Student: The target is a CdiI immunity protein domain-containing protein from Betaproteobacteria.

Target sequence: MTANSYCVFEYLYRDAGNYKAWGELLLQGALSDADVECLRERFMGGGYFIAEQIGIPTLFENLWEECHSCRSDLDHVWHEFSDVREATPEDVASLPLWGKASDLVTAVRKVRTWNEVCSKNWGDTWL

Starting minibinder: SEAAARIPDEILGELRRALVFRFTAYLFDGDRAAFERGVAVAGEIVPSYSPDELREVAEALYREHAQFVDRRRRR

In silico complex, binder last:
């Protein structure tokens, strides 16, 4: 049944040095091919977004923890959409539910422009 | 780059922030489309520049980015 189905939204943060932190959102329901197309149309350049602006957890903190580092001039505000897949039983058991798949689509559709100042990582960084 | 030198520092900062993730994809993954999208984005930020000038600016900023990354990865 659709109400008992789940999907996973896969995304990442990639710093200027090409180090990556991956994230997964558990969503109730499904994202159709049309939903995914809508997301890509609304994302910057077909795949980039400001995570804070749509309520998605930021990943640059995870990257810094993994690398034993902190915010630096390699960092920026953008996260990157990767893929949508069906959730496995392991996903449902281990991932915290973010919300409904339709809530994600709605949140992205409400974005009029991607605004860098919404990010916790906003501010001068030297490149 | 002479075209890049004419751009005010505030606008250069805006360009760098808007292009960094695209230059990263080009540099490390060979994603030429990301670079070309970067040229288009530069045109939205500096609409008075010709296509040739925009490409010159994007190429100069890309070289700056690549040199910066190279120095940071070597330290």
């Amino acid at each position: 049944m659709t109400a008992n189905s789940y999907c996973v939204f896969e995304y990442l943060y990639r710093d200027a040095g090409n180090y990556k932190a991956w994230g997964e959102l558990l969503l109730q329901g499904a994202l159709s091919d049309a939903d995914v197309e809508c997301l890509r149309e609304r994302f910057m350049g077909g795949g980039y977004f400001i995570a804070e602006q749509i309520g998605i957890p930021t990943l640059f903190e995870n990257l810094w923890e993994e690398c034993h580092s902190c915010r630096s001039d390699l960092d920026h505000v953008w996260h990157e959409f990767s893929d949508v897949r069906e959730a496995t039983p392991e996903d449902v058991a281990s991932l915290p539910l973010w919300g409904k798949a339709s809530d994600l689509v709605t949140a992205v559709r409400k974005v009029r422009t991607w605004n860098e100042v919404c990010s916790k990582n906003w501010g001068d960084t030297w490149l | 780059s002479e075209a890049a030198a004419r751009i005010p520092d505030e606008i250069l900062g805006e360009l760098r922030r808007a292009l960094v993730f695209r230059f990263t994809a080009y540099l490390f993954d060979g994603d030429r489309a990301a670079f070309e999208r970067g040229v288009a984005v530069a045109g939205e930020i500096v609409p008075s520049y010709s296509p040739d000038e925009l490409r010159e600016v994007a190429e100069a900023l890309y070289r700056e980015h690549a040199q910066f990354v190279d120095r940071r990865r070597r330290r």

All structures and binding outcomes here are computed, not measured.

Is the binder predicted to hold onto the target as well with R16→F?

Tutor: No, less well. Binder R16, in helix 2, only grazes target L127, yet with phenylalanine the binder has no reliable placement. That slim contact doesn't explain the loss.

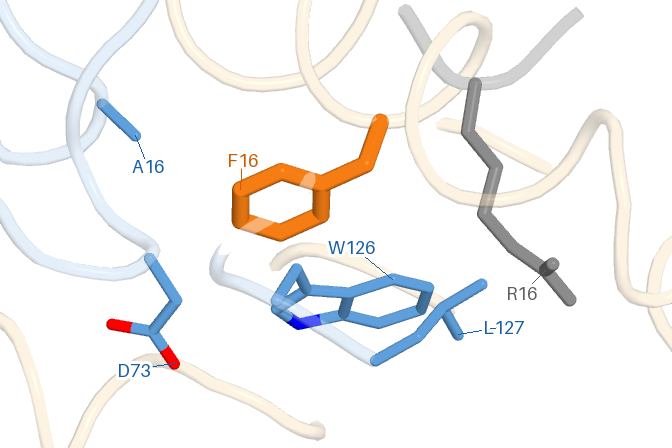
R16→F near target D73, W126 and L127, with the old side chain gray, the new one orange and target residues blue. Here and below, any dashes link polar atoms that lie close in one sampled model; only those that persist from model to model count as bonds in the text.

Student: Would R72→F be a gain or a loss for binding?

Tutor: A predicted loss. Binder R72, in helix 4, forms a salt bridge with target D73. Phenylalanine leaves the docking uncertain, perhaps because a bulky ring fits poorly beside this acidic loop residue.

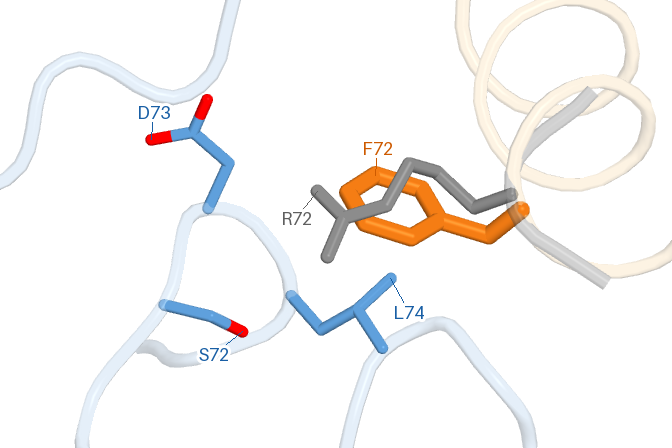
R72→F beside target S72, D73 and L74.

Student: What is the expected effect of T24→Y?

Tutor: It is expected to diminish binding. Binder T24, in helix 2, nestles against target R14 and A16. No convincing complex emerges with tyrosine, which may be too large for that space.

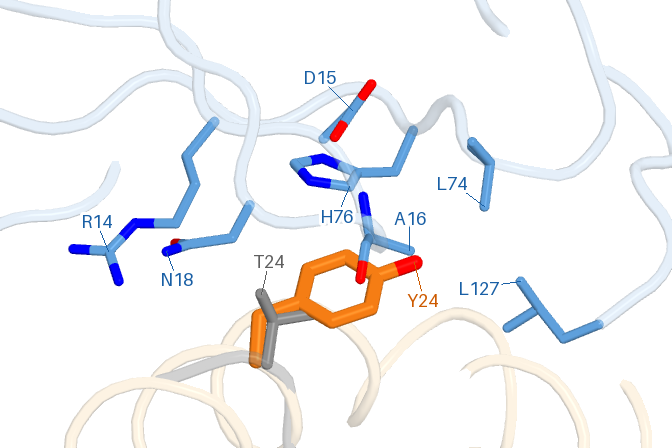
T24→Y, overlaid on the earlier pose, near target R14, A16 and N18.

Student: Would swapping the incumbent, still the starting design, for R17→H + F28→Y be an improvement?

Tutor: No, a predicted setback. In helix 2, binder R17 pairs with target E116 and leans on target W122, while binder F28 covers target G17 and N18. The variant has no dependable pose. Shorter, mostly neutral histidine may forfeit the salt bridge, but neither substitution can be blamed alone.

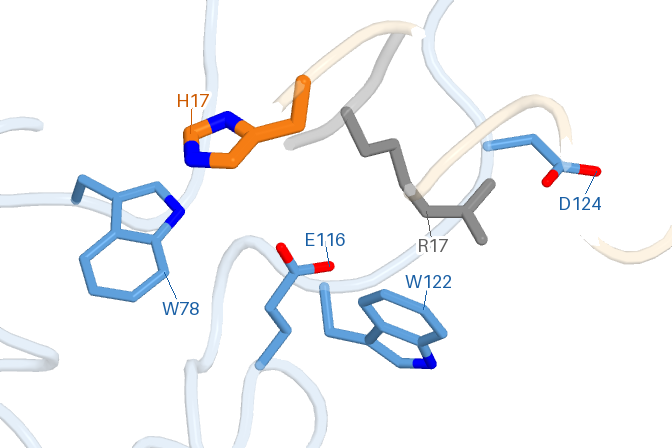
R17→H, overlaid on the earlier pose, near target W78, E116 and W122.

Student: Does V20→I + R22→F make the binder stick better?

Tutor: Yes, predicted binding improves greatly, and this becomes the incumbent. Both sit in helix 2. Binder I20 keeps valine's contact with target H76 and adds target A16. Where binder R22 only brushed target M44, phenylalanine rests against target G45 and Y48. Added nonpolar packing plausibly helps, though the credit can't be divided.

Elsewhere, binder R17 gains packing against target E116, binder F21 reaches target M44, and binder R37 hydrogen-bonds to the target's G45 backbone. Binder R73 loses its hydrogen bond to the target's G17 backbone.

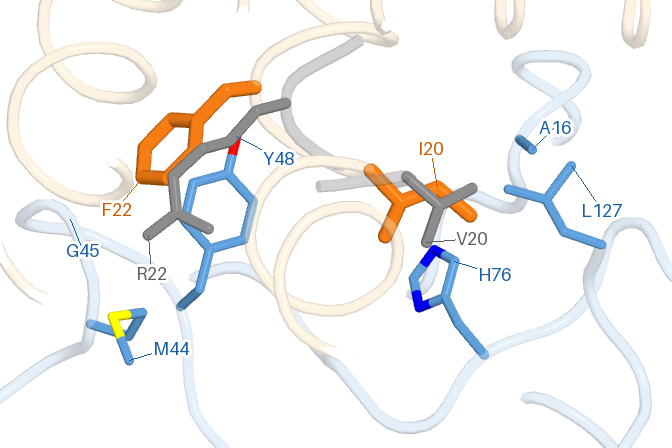
V20→I + R22→F among target A16, M44, G45, Y48 and H76.

Student: Does the A18→K variant hold on as well as this incumbent?

Tutor: Yes, and it is predicted to hold even better, so lysine is carried forward. Binder A18, in helix 2, has no lasting contact, whereas lysine reaches target M44 and W78. Its long hydrocarbon stem probably suits those nonpolar side chains.

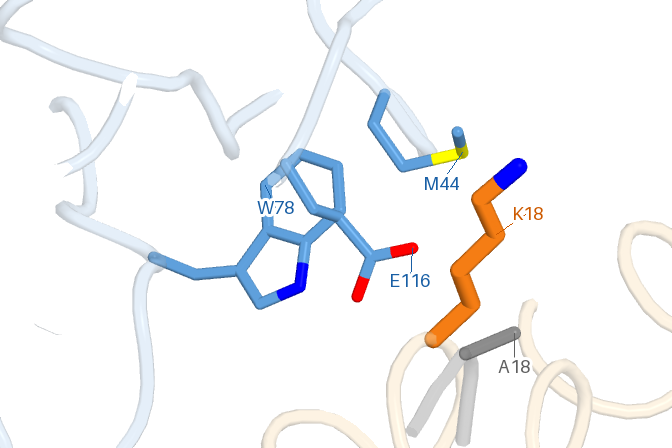
A18→K beside target M44, W78 and E116.

Student: Is R72→N a gain or a loss?

Tutor: Neither, as modelled, so the incumbent stays. Binder R72 now lies against target D73 and L74 and retains its salt bridge; asparagine keeps only the contact with target L74. The bridge thus looks dispensable here, suggesting that phenylalanine's earlier trouble involved more than lost charge.

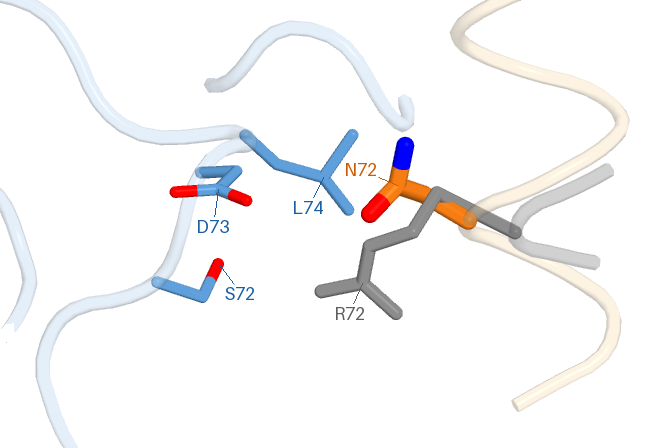
R72→N beside target S72, D73 and L74.

Student: What effect should I expect from F28→Y + D29→N?

Tutor: Weaker predicted binding. Tyrosine covers target G17 and N18 just as phenylalanine does. Binder D29, also in helix 2, forms a salt bridge with target R14, but neutral asparagine merely skims target R14 and N18. The lost charge pair is the likelier cause, although neither substitution appears alone.

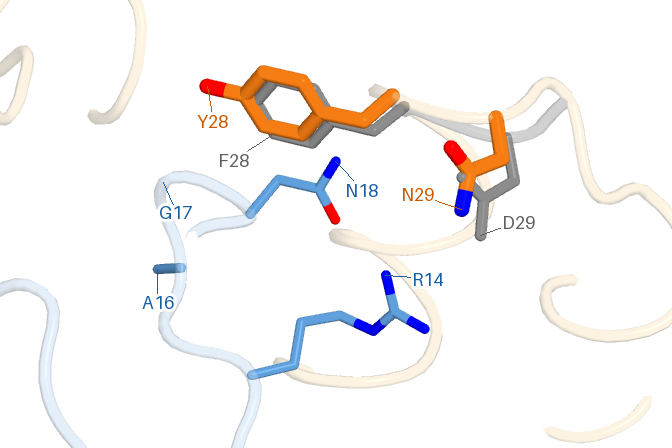
F28→Y + D29→N near target R14, G17 and N18.

Student: Would replacing the incumbent with the R32→E variant improve matters?

Tutor: No, the prediction is a lateral move. Neither side chain at this helix 3 position keeps in touch with the target, which probably explains why reversing the charge matters little.

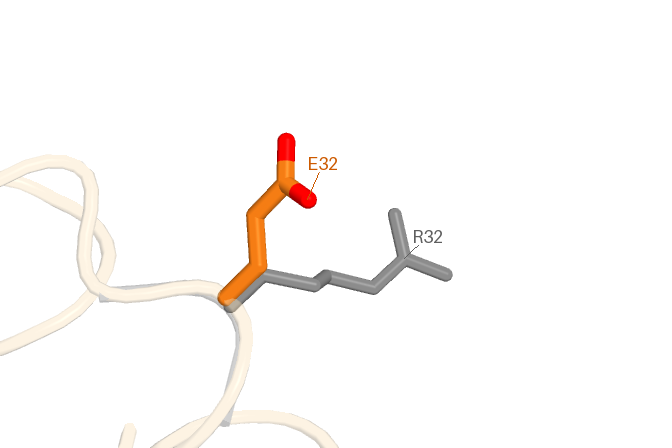
R32→E, with no target residue close enough to draw.

Student: Does F68→L make the binder stick better?

Tutor: No, computed binding stays roughly where it was. Binder F68, in helix 4, touches target D73, L74 and L127; leucine retains only the last. The ring's wider reach apparently adds little, but the incumbent is unchanged.

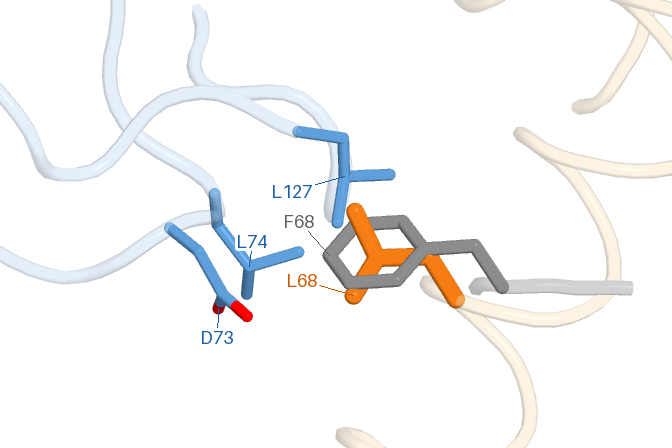
F68→L beside target D73, L74 and L127.

Student: With F21→P, does the binder hold on as well as before?

Tutor: Yes, and it is predicted to hold far better, making this the incumbent. Binder F21, in helix 2, contacts target M44, Y48 and W78. Proline keeps both aromatic partners, while binder F22 picks up target M44 and binder I20 lets go of target A16.

Proline often disrupts helices, but its compact ring also sits well against aromatic faces. It may fit more snugly or adjust the helix; the contacts alone don't explain so large a gain.

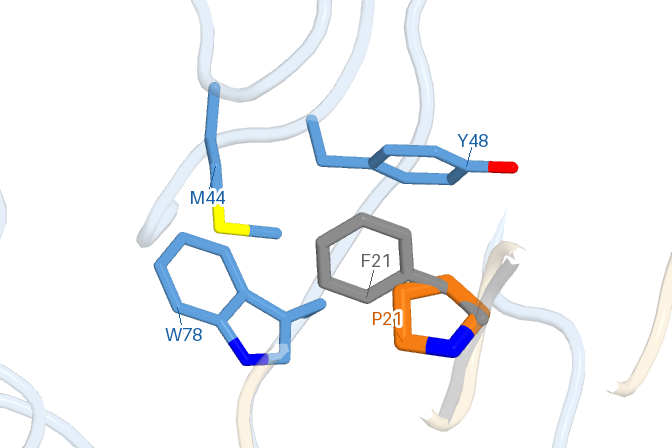
F21→P beside target M44, Y48 and W78.

Student: Would R37→M be a gain or a loss?

Tutor: Neither is predicted, so arginine stays. Binder R37, in helix 3, donates a hydrogen bond to the target's G45 backbone, while methionine simply rests against that glycine. Either packing compensates or the bond contributes little.

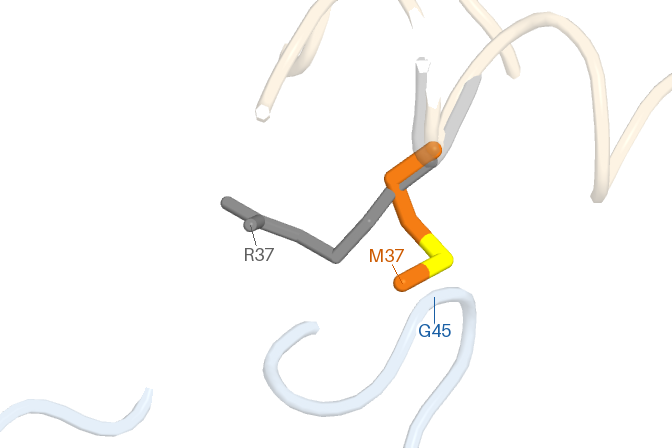
R37→M beside target G45.

Student: What is the expected effect of I20→K?

Tutor: Essentially none is expected, and isoleucine remains. Lysine preserves the contact with target H76 and adds target A16. Its hydrocarbon stem can probably stand in for isoleucine.

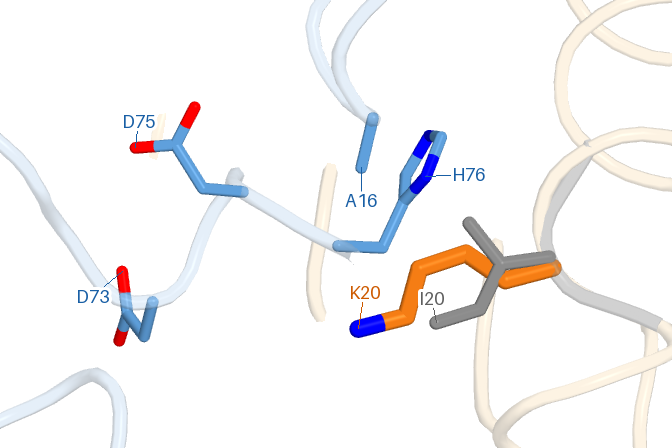
I20→K near target A16, D73, D75 and H76.

Student: Would trading the incumbent for G13→S + P21→W be an improvement?

Tutor: No, a large predicted setback. Binder position 13 makes no stable contact either way. Tryptophan keeps proline's partners, target Y48 and W78, and adds target H76, while binder F68 gains target L127. However, binder K18 loses target W78 and binder I20 loses target H76. The large ring may displace its neighbours, though serine could also contribute.

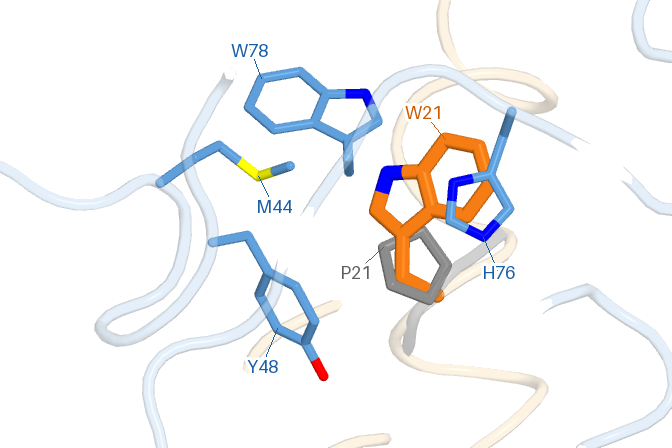
P21→W among target M44, Y48, H76 and W78.

Student: Does T24→D + R72→W make the binder stick better?

Tutor: No, predicted binding is far worse. Binder T24 fits against target R14, A16 and N18, and binder R72 against target D73 and L74, but the variant cannot be placed with confidence. Burying aspartate's charge could be costly, as could exchanging a salt bridge for a bulky ring; their effects can't be separated.

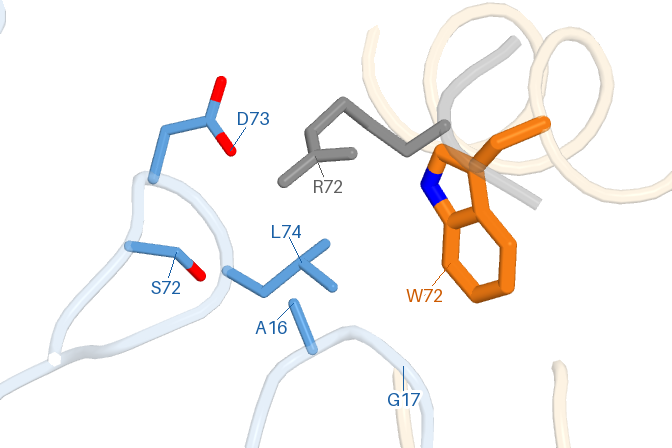
R72→W, overlaid on the earlier pose, near target S72, D73 and L74.

Student: Does the P21→Y variant hold on as well as the incumbent?

Tutor: No, it is predicted to hold less well. Tyrosine retains target Y48 and W78, adds target R14, H76, H79 and E80, and hydrogen-bonds to the target's R14 backbone. Binder I20 also regains target A16. Despite those additions, proline again outranks an aromatic residue, suggesting that compactness or backbone shape matters more here than extra contacts.

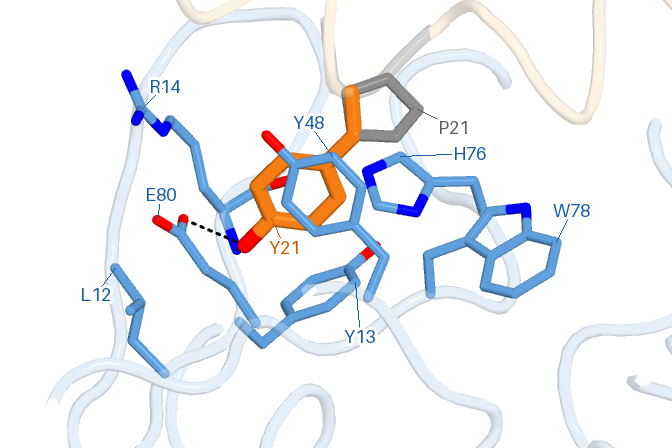
P21→Y among target R14, Y48, H76, W78 and E80.

Student: Which design ranks best overall?

Tutor: The one carrying A18→K + V20→I + F21→P + R22→F. Its predicted binding is far better than the start's, and its interface is modelled with confidence.

Final sequence: SEAAARIPDEILGELRRKLIPFFTAYLFDGDRAAFERGVAVAGEIVPSYSPDELREVAEALYREHAQFVDRRRRR

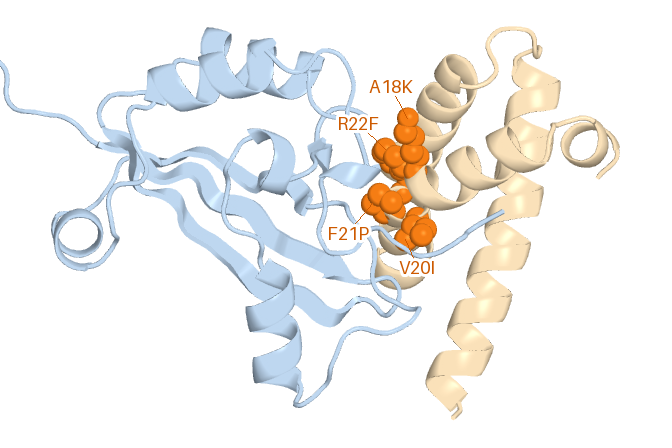
The final complex, with the target pale blue, the binder pale orange and side chains differing from the start as orange spheres.

Student: What does this target want from a binder?

Tutor: The predictions favor an interface carried by helix 2. Against the target's M44, Y48 and W78 patch, they favor proline at binder position 21 and long-stemmed lysine at 18. Binder F22 joins them, though its benefit is seen only together with binder I20. Isoleucine or lysine at 20 serves against target H76.

They also favor keeping small, neutral binder T24 against target R14, A16 and N18, binder F28 over target G17 and N18, and the charge pairs of binder R17 with target E116 and binder D29 with target R14. The evidence for those last three binder positions comes only from paired substitutions.

Binder positions 32, 37 and 68 tolerate the changes tried, and 72 accepts asparagine. The predictions argue against aromatic residues at binder positions 21, 24 and 72, and against phenylalanine at 16.